The target is a DUF952 domain-containing protein from Bacteroidota: MMLLHHIVTPEWWAKFEGLSHYESETLAQETFIHFSTPEQVEGTLNRFFVGVPRLILLHINQDLLEAELKFESAGDHGVFPHLYGKLNMSAVTQVEVIQPDTDGIWKR

The starting binder is a nanobody (VHH) of 116 residues: QLQLVESGGGLVQAGGSLRLSCTASGSPAIMGWFRQGPGKEREFVAVINLIEDVTYYVDSVKGRFTISRDNAKNTLYLQMNSLKSEDTAVYYCAAKKTAGYAPFYWGKGTRVTVSS

Predicted complex (target, then binder):
């Protein structure tokens, strides 16, 4: 399975509905979009999104990506996929709405 | 850049109460409390989303701890009642500017010790 994920707020995601390409909030400053493998999603949610009641989890077919994908170190947190460019929407296979448990902890 | 200053930690007997305070510079979207016990990783305690007006608590503190904010004083509080020895930790105030992909800003921490 060549499945990757991107986590984004519903408000930011809404700006790109109907467009051919998506840009993350961080792309301009960091030059890449943050992705996660399926195994990394829960950790990323709990590191960065505590207190957020609802998010969009994109399902991405790695084989359909147009921009360059690199797997790069994030220090002690492991190696993460980074997309150096815009995300073509044709690589997005599912748009999933996710919410934390009632205690605010994210489980996947 | 957010600056966070905690106070209110101390030594208290089990069953007692403490109130932690945190003053934040700026206008964060999310504020909360995390704690790190001896030999443990930092863990979530309570959070308030100031934009969506929702709160979350870790299960082990529900019914005992209350997070609140005093807008007039620009201060976040954690009221801790019915304290247990398991609550012994350094408590950190934390804040985020936005709900998006961004790290928390952290205070220096305030120590809470619960004796039996």
């Amino acid at each position: 399975m060549m499945l990757l994920h991107h986590i984004v707020t519903p408000e930011w995601w809404a700006k790109f509905e109907g467009l051919s390409h998506y840009e993350s909030e961080t792309l301009a400053q960091e030059t890449f979009i943050h992705f996660s493998t399926p195994e990394q999603v829960e950790g990323t949610l709990n590191r960065f999104f505590v207190g957020v009641p609802r998010l969009i989890l994109l399902h991405i077919n790695q084989d359909l990506l147009e921009a360059e994908l690199k797997f790069e170190s994030a220090g002690d947190h492991g190696v993460f996929p980074h997309l150096y460019g815009k995300l073509n929407m044709s690589a997005v296979t599912q748009v999933e709405v996710i919410q934390p448990d009632t205690d605010g902890i994210w489980k996947r | 850049q957010l600056q966070l200053v905690e106070s209110g930690g101390g030594l208290v007997q089990a069953g007692g109460s403490l109130r932690l305070s945190c003053t934040a510079s700026g206008s964060p979207a999310i504020m909360g409390w995390f704690r790190q016990g001896p030999g443990k990783e930092r863990e979530f305690v309570a959070v308030i989303n100031l934009i969506e007006d929702v709160t979350y608590y870790v299960d082990s503190v529900k019914g005992r701890f209350t997070i609140s904010r005093d807008n007039a004083k620009n201060t976040l509080y954690l009221q801790m009642n019915s304290l247990k020895s398991e609550d012994t930790a350094v408590y950190y105030c934390a804040a985020k500017k936005t709900a998006g992909y961004a790290p928390f800003y952290w205070g220096k921490g305030t120590r809470v010790t619960v004796s039996s």

Residues are numbered sequentially along each chain, without an antibody numbering scheme. The site centers on target residues F48 to P53, where a helix runs into a largely hydrophobic loop. In the starting design, binder F34, F44, V47 and F104 gather around target V50, while binder N49 and K96 hydrogen-bond to the target backbone at G51 and F48, respectively. Binder Y101 rests against target H34, F48 and F49, and binder Y56 spans the central loop and a second target loop around D103 and G104.

All structures and outcomes here come from computation, and none has been measured in an experiment. Each trial mutates the template, meaning the best design so far, and is compared with it.

Trial 1 makes the mutation P103->E, and predicted binding is essentially unchanged. The proline only grazes target F48, whereas the glutamate lies against that ring and forms a salt bridge with target R47. Binder V54 also picks up target P53. The cost of partly desolvating the charges may cancel the gain, and the starting design remains the template.

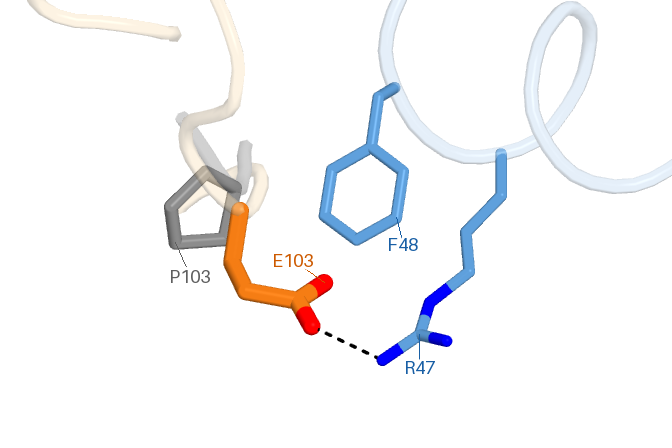
P103->E beside target R47 and F48, with the old side chain in gray, the new one in orange and target residues in blue. These views use one predicted model apiece and draw its polar contacts as dashes; some don't hold up in repeat predictions, and the text doesn't count them.

In trial 2, G100->K is expected to reduce affinity sharply. The glycine sits just within reach of target T9, E25, F48 and F49, and with lysine there the model finds no reliable binding pose. A long, charged side chain probably does not fit this spot, even with an acidic residue nearby. The mutation is dropped.

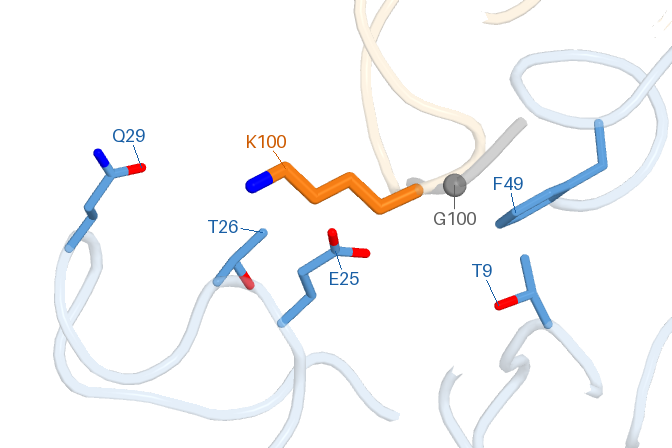
G100->K with target T9, E25, T26, Q29 and F49.

Trial 3 combines A29->L/G100->S/P103->S, and computed binding goes up. Position 29 has no consistent target contact before or after, and both serines touch the target only lightly. The gains appear nearby: binder A99 meets target V52, and binder Y101 adds contact with target H6 and a hydrogen bond to the backbone of target I7. This suggests a better-seated binder loop, although no single mutation can take the credit. All three enter the template.

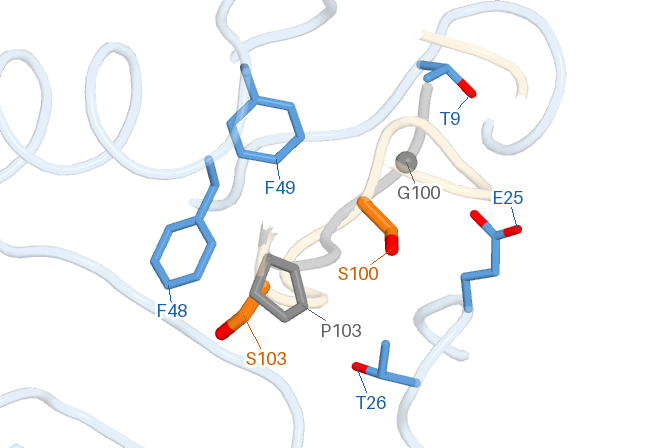
G100->S/P103->S with target T9, E25, T26, F48 and F49.

With S103->V in trial 4, predicted binding is much weaker. Valine makes fuller contact with target F48 than serine does, and binder F104 gains contact with target V50. These contacts do not explain the result, a reminder that added packing need not mean a better design. The template keeps its serine.

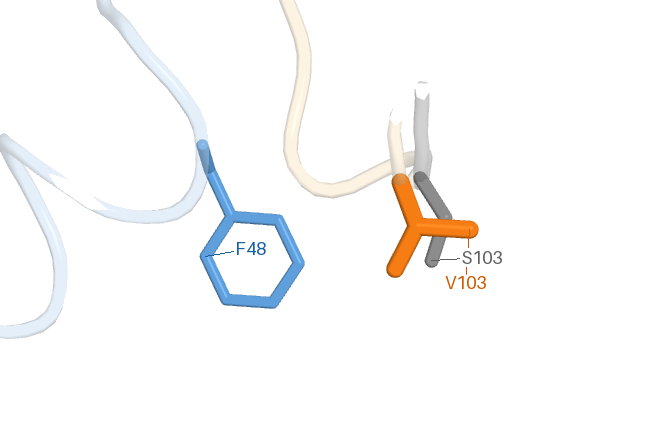
S103->V next to target F48.

Trial 5 tries S103->W, which is expected to enhance affinity. The tryptophan lies against target F48, and the nanobody shifts on the target. Binder F44 leaves target V50 and I105 for R47, binder I30 loses its packing with target G51, and binder E41 reaches target G75. The move also brings binder E43 near the like-charged target D76. Since glutamate and valine also contact F48 without benefit, the gain plausibly comes from the broad aromatic ring together with the new pose. W103 is carried forward.

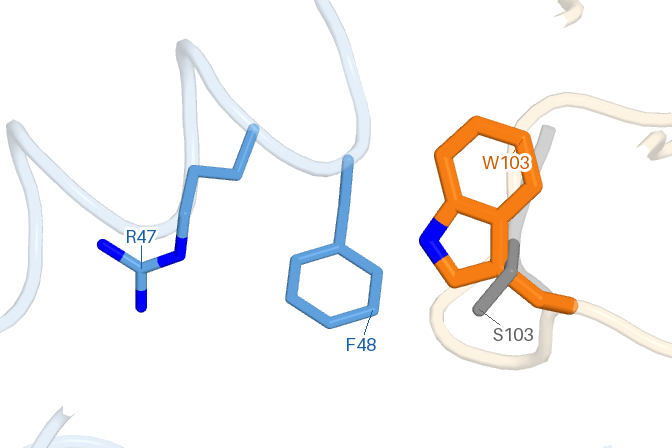
S103->W with target R47 and F48.

V47->L, in trial 6, is computed to be strongly unfavorable. The template's valine, in the nanobody framework, sits against target V50, and the leucine variant cannot be placed with confidence. Both side chains are hydrophobic, so the likely problem is shape: leucine reaches farther and branches differently in what may be a tight space. Binder V47 stays.

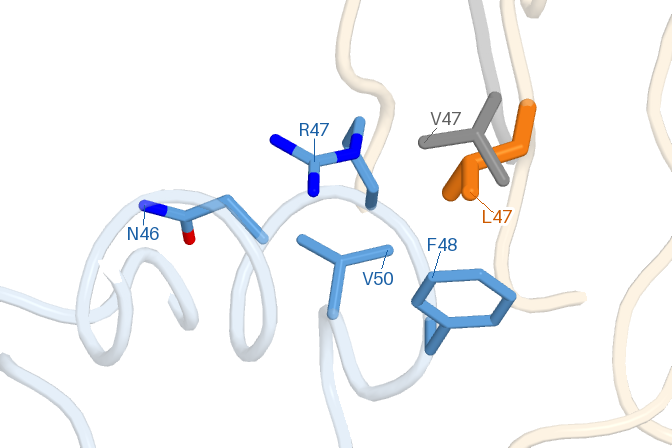
V47->L with target N46, R47, F48 and V50.

Trial 7 introduces Y56->G/S100->T/Y101->N, and by the model this variant is far less likely to bind. In the template, binder Y56 contacts target N46 and I105, while S100 makes only glancing contacts. Binder Y101 nestles among target H6, I7, H34, T44 and F49 and hydrogen-bonds to the I7 backbone. The variant has no dependable pose. Losing two aromatic anchors is a reasonable explanation, but the three effects cannot be separated, and none of the mutations is kept.

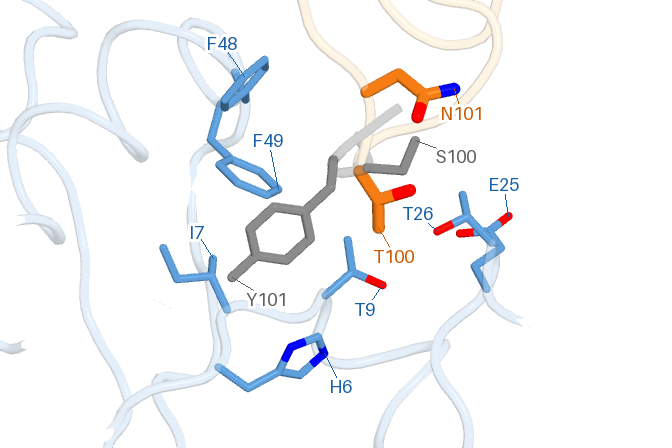
S100->T/Y101->N with target H6, I7, T9, E25, T26, F48 and F49.

For F104->P in trial 8, predicted binding is stronger. The phenylalanine rests on target T26 and Q29 in the template, whereas the proline has no lasting target contact. Binder T98 also loses a hydrogen bond to target E25, so the contacts alone do not account for the gain. Proline restricts the backbone and may hold the loop carrying Y101 and W103 in a useful shape. P104 joins the template.

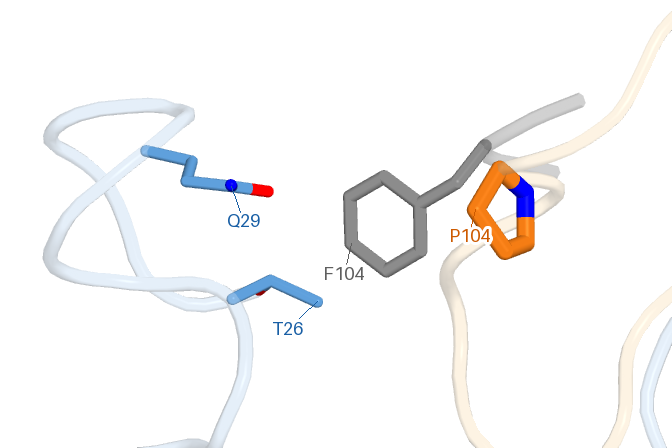
F104->P near target T26 and Q29.

Trial 9 makes N49->F, and computed binding goes down steeply. The asparagine fits against target V50 and G51 and hydrogen-bonds to the V50 backbone. A phenylalanine side chain cannot make that bond and needs much more room, which may be why no convincing pose emerges. The template is unchanged.

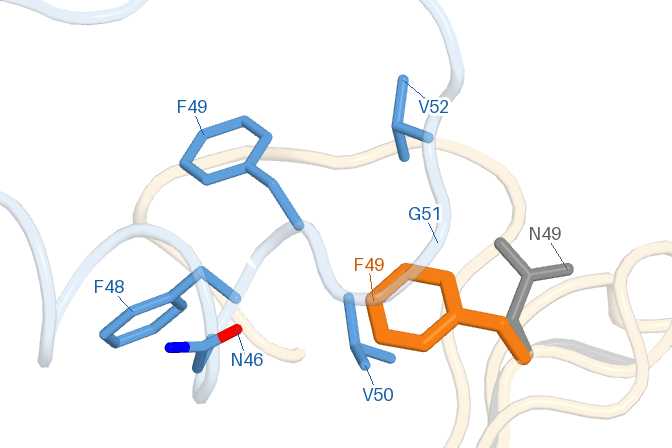
N49->F, with the variant laid onto the earlier design's pose, beside target N46, F48, F49, V50, G51 and V52.

In trial 10, T55->V is computed to be roughly neutral. Threonine brushes target V50 and I105, and valine brushes only I105. The two side chains are similar in size and branching, and the hydroxyl appears to matter little at this marginal position. The template retains T55.

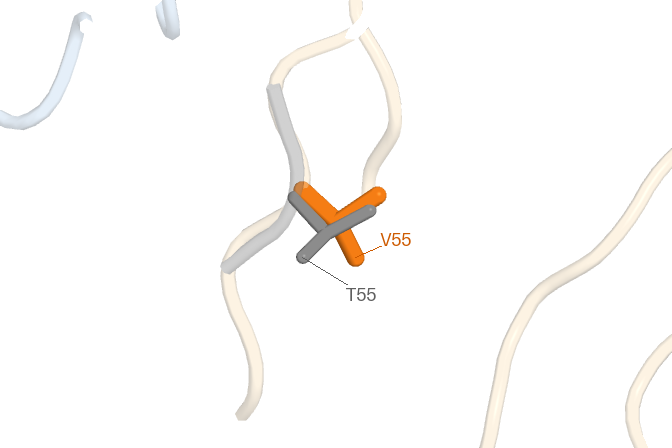
T55->V, with no target residue close enough to be drawn.

Trial 11 tests S100->V, which is expected to reduce affinity. Serine lightly touches target E25, F48 and F49, while valine presses against E25. Placing a branched, nonpolar group beside a carboxylate offers little chemical reward. Together with the lysine result, this suggests that the position suits a very small residue, and S100 stays.

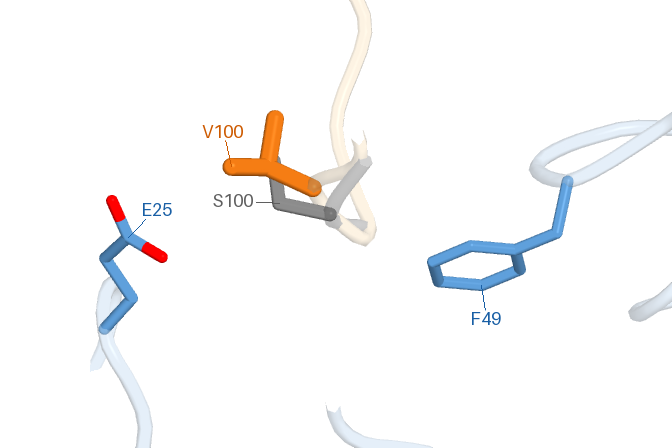
S100->V with target E25 and F49.

With S100->F/Y101->E/W103->D in trial 12, predicted binding is far weaker. The mutations put a bulky ring at position 100, remove the tyrosine lodged by target H6, I7 and H34, and take the tryptophan off target F48. The model cannot settle on a pose. Crowding and the cost of burying two acids could both contribute, in unknown proportions. The set is discarded.

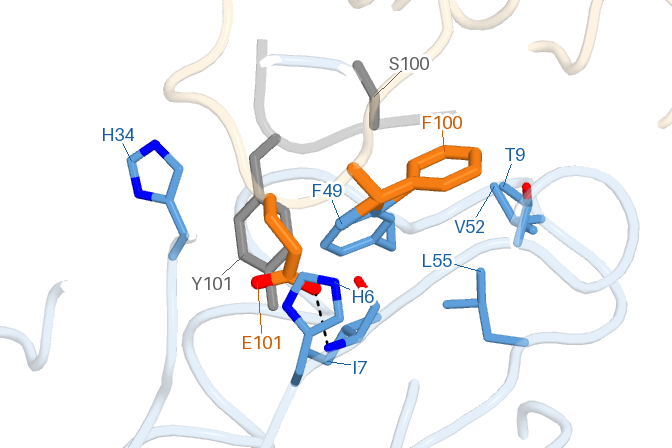
S100->F/Y101->E with target H6, I7, T9, H34, F49, V52 and L55.

Trial 13 brings together N49->V/Y56->G/A99->M, a combination computed to be highly unfavorable. It removes the asparagine that bonds to the target V50 backbone and the ring that contacts target N46 and I105. It also puts a long side chain where alanine fits against target F49 and V52. Any of these could explain why the variant lacks a trustworthy pose, and the template stands.

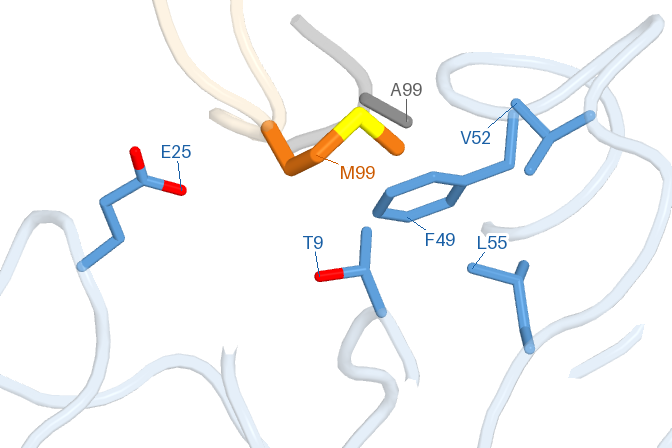
A99->M with target T9, E25, F49, V52 and L55.

I30->Y, in trial 14, makes the design less likely to bind, by the model. Isoleucine skims target F48, F49, V50 and V52, whereas tyrosine settles against F49 and V50 and hydrogen-bonds to the V50 backbone. Binder Y56 also gains contact with target V50, but binder V47 and V54 both lose it, and V54 loses target I105 too. The larger ring seems to make its contacts at the expense of existing ones, and I30 is retained.

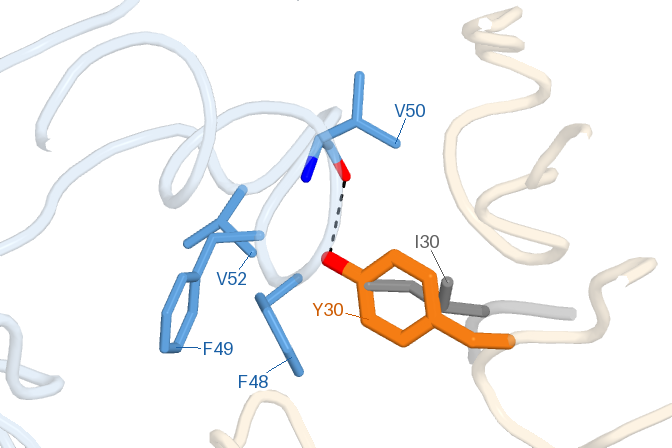
I30->Y with target F48, F49, V50 and V52.

Trial 15 applies V54->I/W103->G/P104->F, and computed binding goes down. Binder V54 bridges two target loops through V50, G51, G104 and I105, while isoleucine contacts only target P53. Glycine hardly reaches target F48, and the restored phenylalanine just grazes target R47 and V50. The pose shifts and some starting contacts return, with binder I30 on target G51 and binder F44 on target V50 and I105. Binder E41 and E43 move away from target G75 and D76. This fits a role for W103 in supporting the template's pose, though the trial does not isolate it. None of the mutations is adopted.

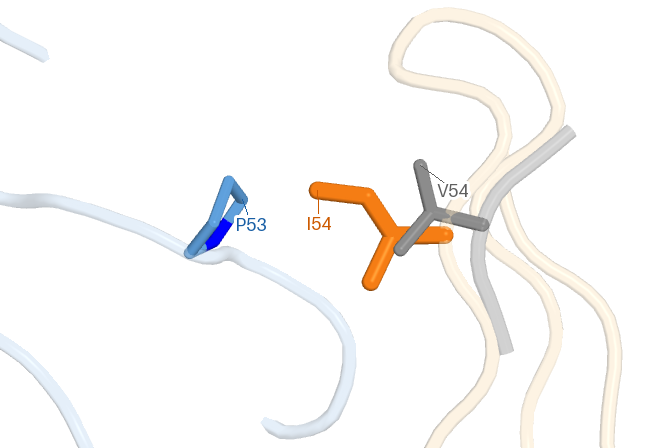
V54->I beside target P53, with the old binder laid onto the new pose.

In trial 16, Y56->L is expected to reduce affinity greatly. Leucine keeps the contact with target N46 but loses target I105. Elsewhere, binder F44 comes off target R47, and binder E52 gains contact with target G51. Hydrophobicity alone appears insufficient here, perhaps because the length and flat face of tyrosine are needed to span N46 and I105. Y56 remains.

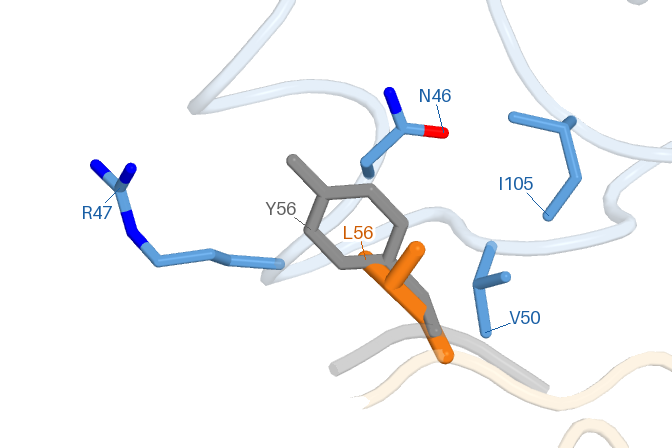
Y56->L with target N46, R47, V50 and I105.

Trial 17 makes N49->L, and predicted binding is weaker. Leucine still touches target G51 but gives up both the packing and the backbone hydrogen bond at target V50, and binder V54 loses target I105. Because leucine is fairly close to asparagine in shape, the result points to the value of the polar amide. The heavier penalty for phenylalanine may reflect added crowding. The template keeps N49.

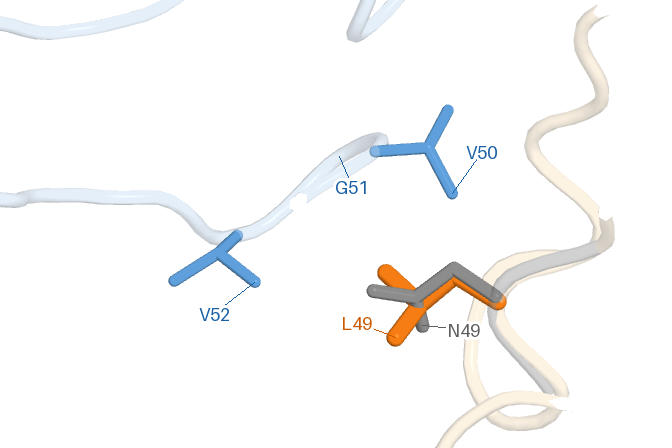
N49->L with target V50, G51 and V52.

The best design overall is the template established in trial 8. It differs from the start by A29->L/G100->S/P103->W/F104->P, its predicted binding is much stronger, and its interface is modelled with confidence.

Its sequence is: QLQLVESGGGLVQAGGSLRLSCTASGSPLIMGWFRQGPGKEREFVAVINLIEDVTYYVDSVKGRFTISRDNAKNTLYLQMNSLKSEDTAVYYCAAKKTASYAWPYWGKGTRVTVSS

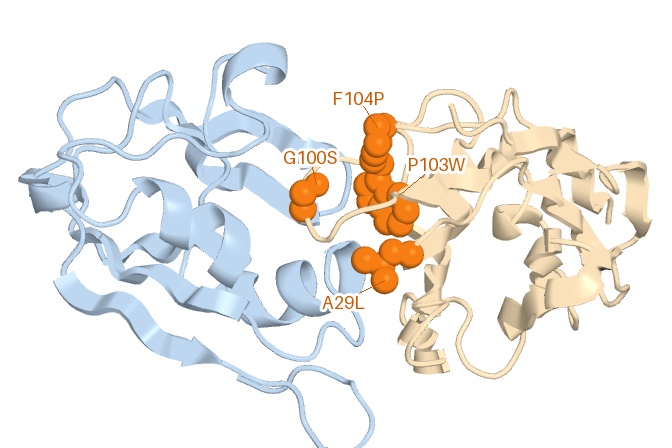
The whole final complex, with the target in pale blue, the binder in pale orange and side chains that differ from the start as orange spheres.

The predictions favor a binder that holds the target's F48 to V52 stretch with compact side chains and hydrogen bonds to its backbone. Binder V47 and V54 sit against target V50, and binder A99 fits beside target F49 and V52. The amide of binder N49 bonds to the target backbone at V50, as binder K96 does at F48. Single mutations support the choice of valine at 47 and asparagine at 49, while the case for the others rests on contacts or combined mutations.

Around this center, the predictions favor aromatic residues on the binder: Y56 across target N46 and I105, Y101 in the pocket by target H6, I7 and H34, and W103 on target F48. Binder F44 and E41 extend the interface to target R47, H77 and G75. The binder loop is predicted to do best with a very small residue at 100 and proline at 104. The changes to avoid are extra bulk at binder positions 30, 47 and 100, a nonpolar residue at 49, valine at 103, and loss of the aromatic anchors.